Client: My target is a coenzyme Q-binding protein COQ10 START domain-containing protein from Actinomycetes, possibly just one domain of it: MTTRVLKVTVPATAAEVIERLADQTAFPSYAEDILSVSADGDAAGAEDGSGGGDGRQAWVLAFRGGTAGWVQDVRRTGPAGEGPHRIAFEQVSGDFQELKGSWTSTDVPGGGSEVAFEISYRTSVPHLAGAIDSAVGHVLVRSAHQVVSAVAGGPVRVTDGHYYLGDPTEHLRQS

The starting binder is this nanobody: QVQLQESGGGLVQAGGSLRLSCAASGNIFSTRSMGWYRQAPGKEREFVAAISFDGITKYADSVKGRFTISRDNAKNTVYLQMNSLKPEDTAVYYCASGFGAYWGQGTQVTVSS

Predicted starting complex, target first:
Amino acid sequence: MTTRVLKVTVPATAAEVIERLADQTAFPSYAEDILSVSADGDAAGAEDGSGGGDGRQAWVLAFRGGTAGWVQDVRRTGPAGEGPHRIAFEQVSGDFQELKGSWTSTDVPGGGSEVAFEISYRTSVPHLAGAIDSAVGHVLVRSAHQVVSAVAGGPVRVTDGHYYLGDPTEHLRQS
Amino acid sequence: QVQLQESGGGLVQAGGSLRLSCAASGNIFSTRSMGWYRQAPGKEREFVAAISFDGITKYADSVKGRFTISRDNAKNTVYLQMNSLKPEDTAVYYCASGFGAYWGQGTQVTVSS
């Protein structure tokens, strides 16, 4: 199980950021490696009529040497005005063996907010997992950075996760 | 257990066409993305094309407009239609599942001038 984190500070409030992140079907316009995010008509509970931000989505992600496709459940939690705003997601079927994560946004003293992206995943059989997990992790964190930069309302400052924003092959050349 | 078997490679003149097939064992094909990769002598393996389980496609710039990836989930098969072939398309072509977790043995494509 591989866990990756990106934390940034942004000028927008926590509520503003979470509202902008709630429409994940917009993410392909923000991040070059997010090829598609679409609502699953059957997964949205077509007869339920309950509404809200929760749903099921089909994703396609590109990375060097391949792609990944999956379906995930998305659940928005945390009340408006109370506690951290959170969007949680978990794969129900697809190319990952396991995938789960969240976006969290919290107001900071002095204005703006801290946005945290966390993802935990397992990509393949154990004997091949290490290098693939690393390459996918760099794409996931870079994509998250592109998404949050698009919804920030201004300058973004990275406070955690810098390692994953660099060229993933640079470490291999240093041996 | 997933196994991938490519077929359809061969020798063709420049400007010609070939269609590659990749048959996958098991019923998990419909939930996985599939891709084509190639490796020319003395070069690193490179991405050619991919297709998601629901039909979204992506292509390398060098093959856009010439190659078409497709899938038939009922037959557990992915295809690569290669048109307007050039000598630089000469390579061993590999089929792979998402993340490259499963690879075929490869099929040779040779494009002569």

Where is the site?

Consultant: It covers target strands that include Leu35, Val60, Phe63 and Thr67 to Val71, loops containing Gly66, Asp95 and Ser124, and helical residues such as Ile132. Every structure and binding effect here is a computer prediction, not a measurement. Numbering runs sequentially along each chain, without an antibody scheme.

Client: The first step is D54N, in the binder's CDR2 loop. What happens?

Consultant: Asp54 has no contacts to describe, because the starting nanobody cannot be placed reliably. The predicted effect is strongly positive, and this becomes the current lead. A pose emerges in which Asn54 just brushes the target's Ala58 and Val60. Asparagine is about the size of aspartate, so the likely benefit is removing a charge beside nonpolar side chains.

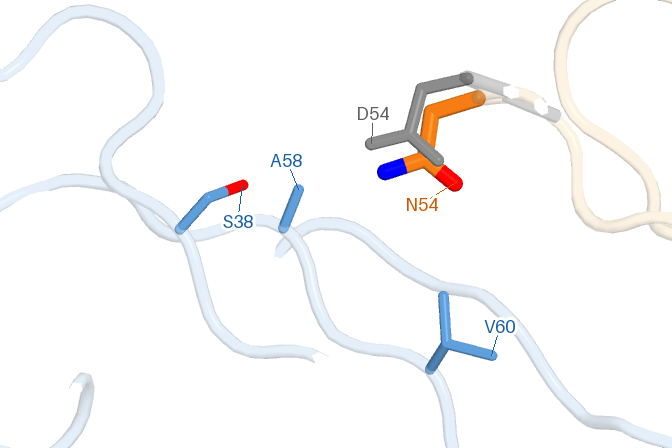
D54N near target Ser38, Ala58 and Val60, with the old side chain gray, the new one orange and target residues blue. Here and below, any dashes link polar atoms that lie close in one sampled model; the discussion ignores those that don't recur across predictions.

Client: What about I56L, in the same loop?

Consultant: Ile56 rests against the target's Leu35, Ser36 and Val60. With leucine, computed binding goes down sharply, so isoleucine stays. The variant has no dependable pose. Both residues are hydrophobic and equal in size, which suggests that this patch is sensitive to where the side chain branches.

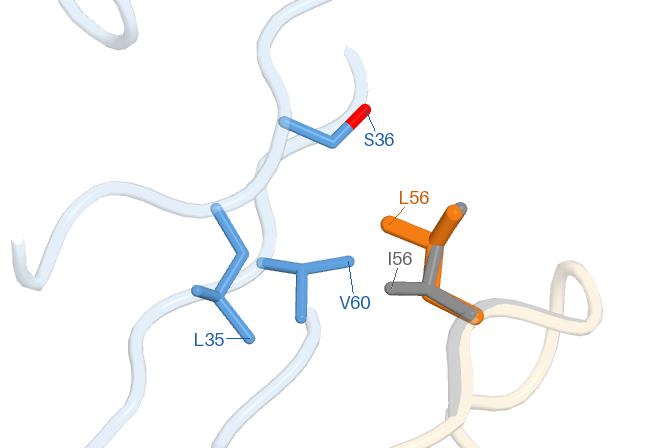
I56L laid onto the earlier design's pose, beside target Leu35, Ser36 and Val60.

Client: And G98F, in CDR3?

Consultant: Gly98 only grazes the target's Asp95. The mutant is a better predicted binder and becomes the current lead. Phe98 lies against target Phe63, Gly66, Thr67, Ala68 and Asp95. Elsewhere, the binder's Ser33 gains a hydrogen bond to the backbone of target Thr67, and its Lys58 moves from Thr67 to Gly66. The ring probably fills space that glycine leaves empty.

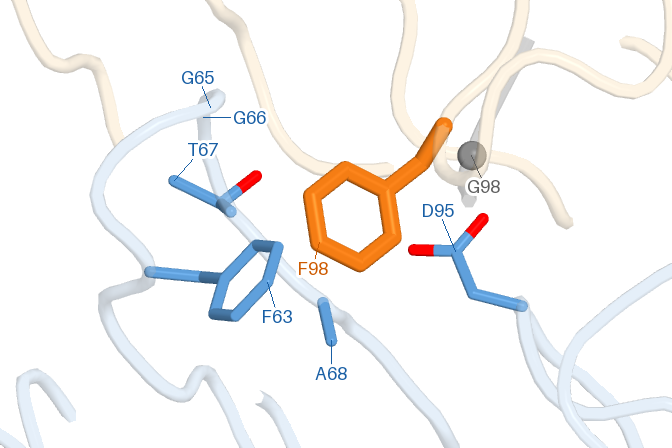
G98F with target Phe63, Gly65 to Ala68, and Asp95.

Client: How does R32H, in CDR1, fare?

Consultant: Arg32 leans on the target's Asp95 and hydrogen-bonds to its backbone. This variant is much less likely to bind, by the model, and is dropped. It cannot be placed with any certainty. The shorter histidine may miss that backbone, though without a pose this is only a guess.

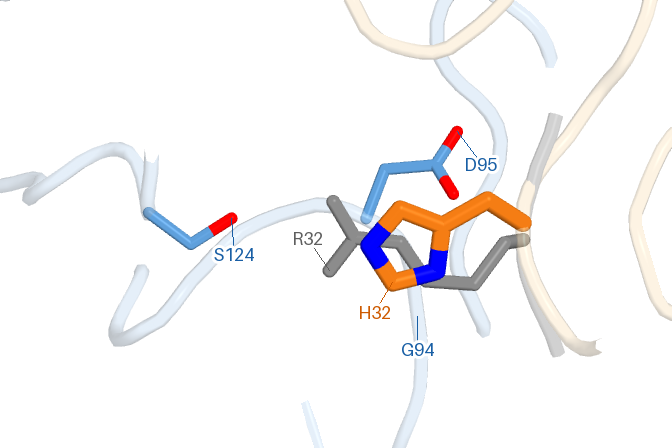
R32H with target Gly94, Asp95 and Ser124.

Client: What does K58Y do in CDR2?

Consultant: Lys58 hydrogen-bonds to the backbone of target Phe63 and touches Gly66. The mutation is expected to hurt, so lysine remains. The pose shifts, putting Tyr58 against target Leu35 and Ser36. The binder's Ile28, Tyr37 and Phe47 find new contacts, but its Ser33 loses its hydrogen bonds to target Thr67, and its Arg32 stops leaning on Asp95. The new arrangement apparently fails to repay those losses.

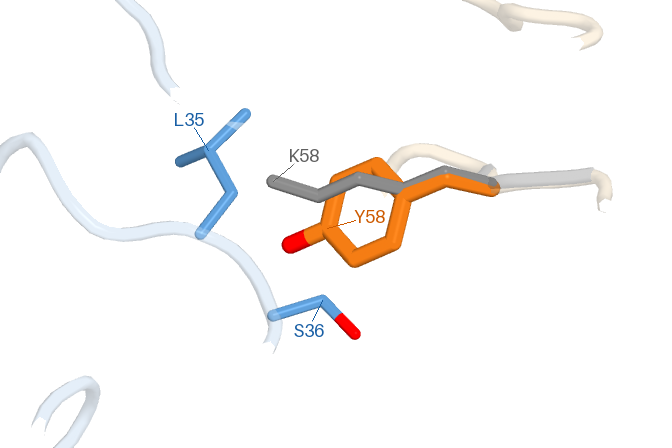
K58Y with the old binder laid onto the new pose, beside target Leu35 and Ser36.

Client: Suppose the next step is N54K?

Consultant: Asn54 sits lightly against the target's Ala58 and Val60. The predicted effect is strongly negative, and asparagine is kept. No reliable pose survives. Since aspartate and lysine both fare badly here, the spot seems to disfavor charge of either sign, although lysine's length may also matter.

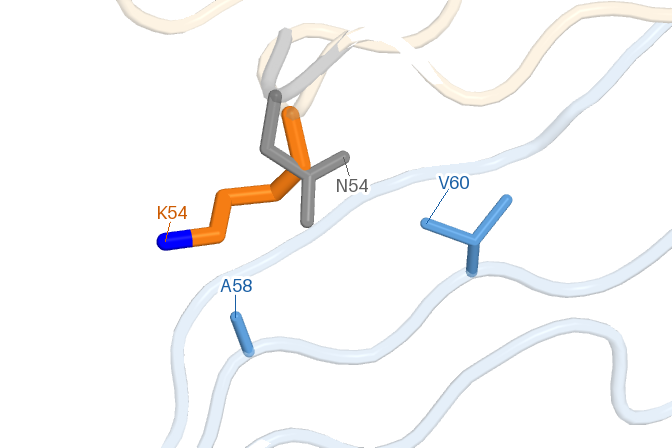
N54K laid onto the earlier design's pose, near target Ala58 and Val60.

Client: What about A101G, in CDR3?

Consultant: Ala101 makes no consistent contact with the target. Computed binding goes up, and the mutation joins the current lead. Gly101 skims target Val125, while the binder's Phe99 loses contact with target Phe96. These contacts don't explain the gain; perhaps glycine lets the loop settle more comfortably.

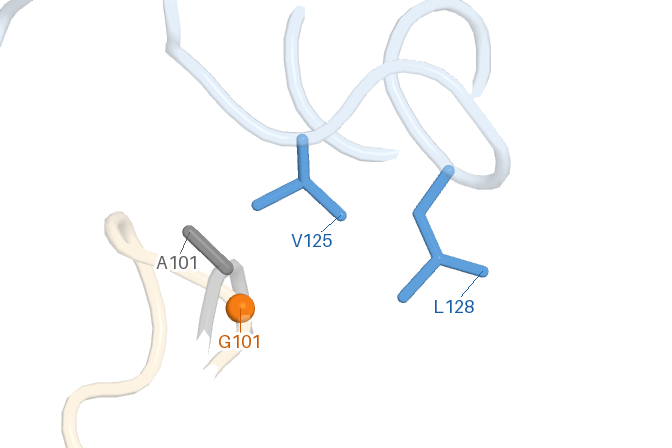
A101G with target Val125 and Leu128.

Client: How does R32H behave on this background?

Consultant: Arg32 still hydrogen-bonds to the backbone of target Asp95. This time computed binding is essentially unchanged, and the current lead keeps arginine. His32 makes only faint contact with target Gly94 and Asp95, so the hydrogen bond looks dispensable here. The two backgrounds differ only by A101G, which shows how a mutation's predicted effect can depend on another loop.

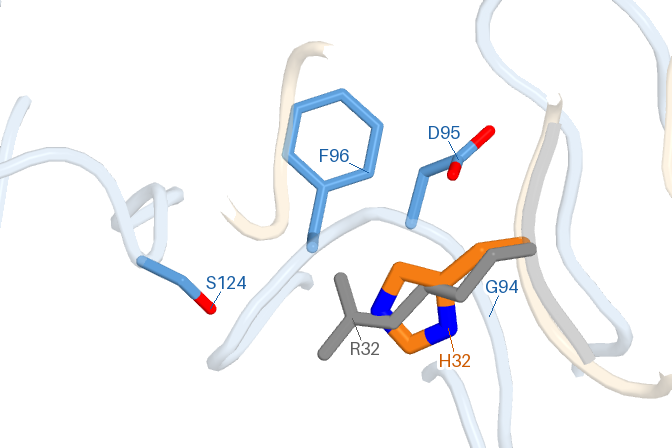
R32H with target Gly94, Asp95, Phe96 and Ser124.

Client: And F98G, restoring the original residue?

Consultant: Phe98 now nestles against the target's Phe63 and Ile132. The reversion is a far poorer predicted binder, so phenylalanine stays. Gly98 scarcely reaches target Asp95 and Ser124. The binder's Phe99 regains target Phe96, but its Lys58 comes away from Gly66. In keeping with G98F, the hydrophobic contact of the ring seems to be what counts.

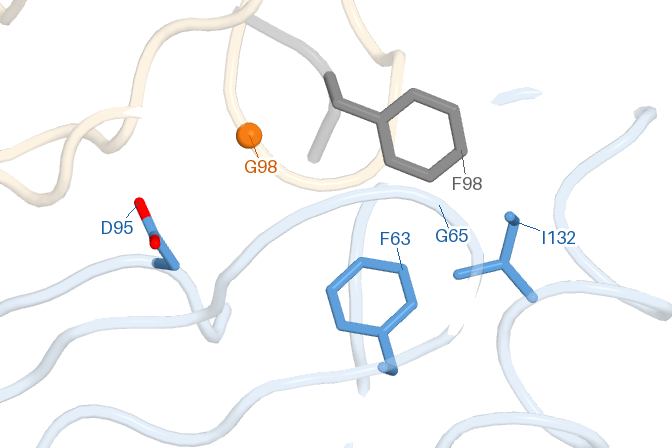
F98G with target Phe63, Gly65, Asp95 and Ile132.

Client: What comes of G100T, also in CDR3?

Consultant: Gly100 lightly touches the target's Ser124 and Val125. Threonine is expected to help, and it is carried forward. Thr100 keeps those slight contacts and brushes Leu128 too. The binder's Arg32 gains a hydrogen bond to the backbone of target Gly94, and its Phe99 trades target Thr123 and Val136 for Phe96. With so little direct contact, threonine may work by adjusting how the loops sit.

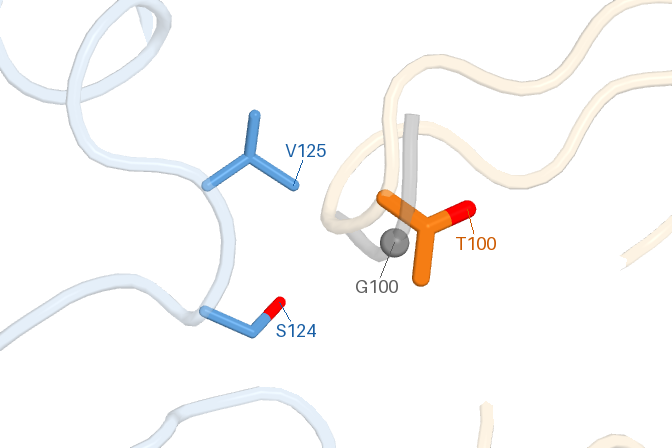
G100T with target Ser124 and Val125.

Client: What does I56L do in the current lead?

Consultant: Ile56 still covers the target's Leu35, Ser36 and Val60. The predicted effect is negative, though milder than before, and isoleucine is retained. A pose persists, with Leu56 holding only Val60, while the binder's Phe99 picks up target Val136. Losing Leu35 and Ser36 supports the idea that isoleucine's shape fits this surface better.

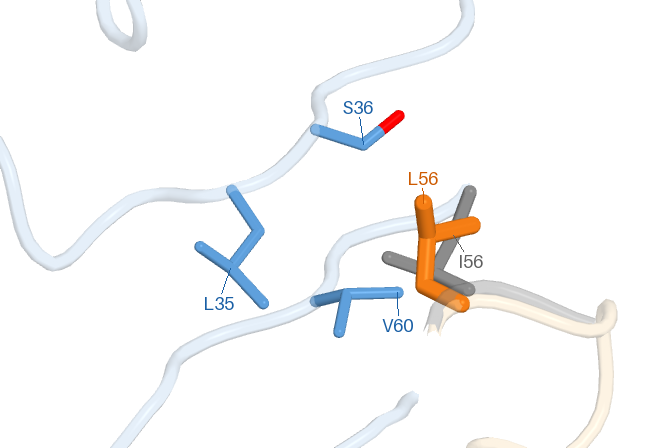
I56L with target Leu35, Ser36 and Val60.

Client: How about F99G, in CDR3?

Consultant: Phe99 sits among the target's Phe63, Ala68, Asp95, Phe96 and Ile132, and its backbone hydrogen-bonds to Ser124. Computed binding goes down steeply, so the mutation is discarded. Gly99 has only glancing contact with target Asp95, Ser124 and Val125, and the binder's Ser33 loses its bond to the Thr67 backbone. New contacts from binder Lys58 and Phe98 don't compensate. Removing the ring probably empties a largely hydrophobic pocket.

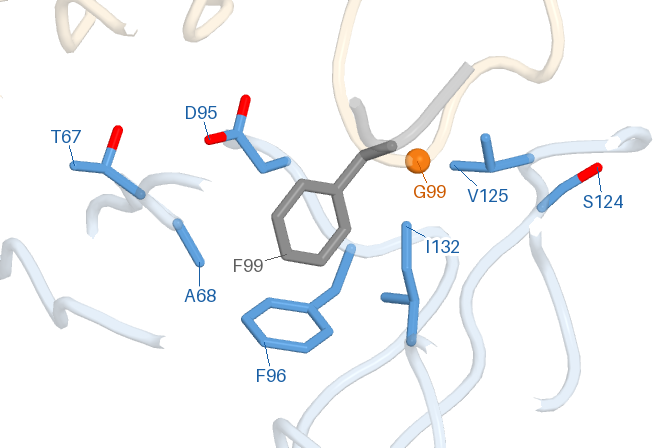
F99G with target Thr67, Ala68, Asp95, Phe96, Ser124, Val125 and Ile132.

Client: And K58V?

Consultant: Lys58 lies along the target's Ala62 and Gly66 and hydrogen-bonds to the Phe63 backbone. By the model, the valine variant is less likely to bind, and the current lead stands. Val58 touches target Thr67 instead, while contacts shuffle around binder Arg32 and Phe99. Neither valine nor tyrosine keeps the bond to Phe63, so lysine's long reach and terminal amine probably suit this position.

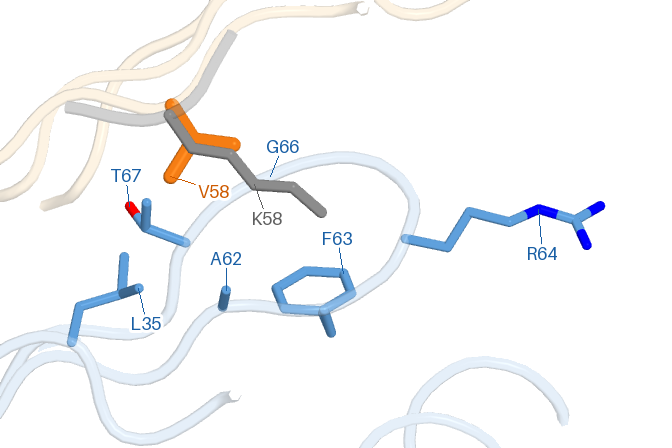
K58V with target Leu35, Ala62, Phe63, Arg64, Gly66 and Thr67.

Client: What happens with R32Q?

Consultant: Arg32 now hydrogen-bonds to the backbones of target Gly94 and Asp95 and rests against Asp95. The predicted effect is about neutral, and arginine stays. Gln32 keeps just the bond to Gly94. Together with the second histidine result, this suggests that arginine's charge is not essential in these later backgrounds.

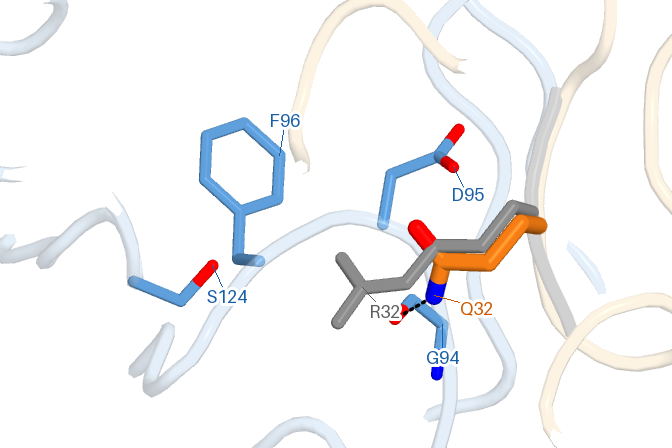
R32Q with target Gly94, Asp95, Phe96 and Ser124.

Client: And F53W, in CDR2?

Consultant: Phe53 lies over the target's Gly69, Trp70 and Val71. Tryptophan is expected to hurt badly and is not adopted. The nanobody no longer has a trustworthy pose. A plausible reason is that phenylalanine fits closely over the strand at Gly69, where a larger double ring cannot sit the same way.

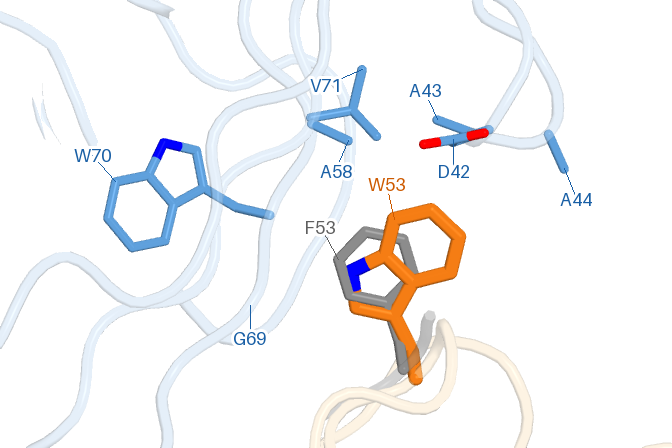
F53W with target residues including Ala58, Gly69, Trp70 and Val71.

Client: Which design comes out best overall?

Consultant: The one carrying D54N+G98F+G100T+A101G, a far better predicted binder than the start, with a confidently modelled interface. Its sequence is: QVQLQESGGGLVQAGGSLRLSCAASGNIFSTRSMGWYRQAPGKEREFVAAISFNGITKYADSVKGRFTISRDNAKNTVYLQMNSLKPEDTAVYYCASFFTGYWGQGTQVTVSS

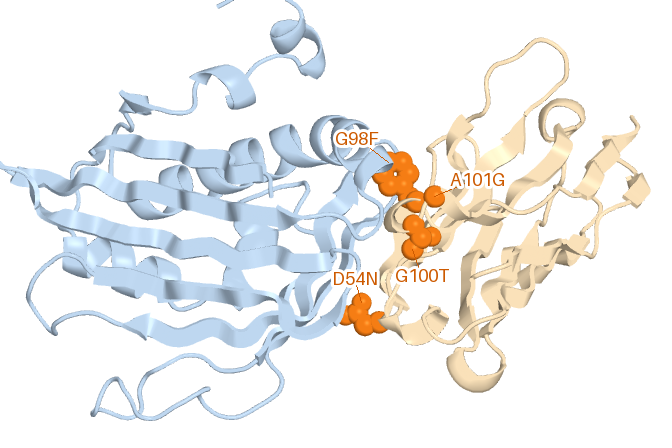
The whole final complex, with the target pale blue, the binder pale orange and side chains that differ from the start as orange spheres.

Client: So what does this target want from a binder?

Consultant: The predictions favor aromatic rings at binder positions 98 and 99, against the hydrophobic patch around target Phe63 and Ile132, followed by threonine at 100 and glycine at 101. In CDR2 they favor Phe53 over target Gly69 to Val71, neutral asparagine at 54, Ile56 across target Leu35, Ser36 and Val60, and Lys58 reaching the target's Phe63 backbone.

The binder's Ser33 also hydrogen-bonds to target Thr67 and Asp95, and its framework residues Tyr37 and Phe47 engage the target's Gly65 loop, though no mutation tests these. Binder position 32 accepts histidine or glutamine in later backgrounds, without gain.

The predictions argue against aspartate or lysine at 54, glycine at 98 or 99, and tyrosine or valine at 58. They also disfavor I56L and F53W, so even conservative swaps deserve caution where the binder lies against the target's strands.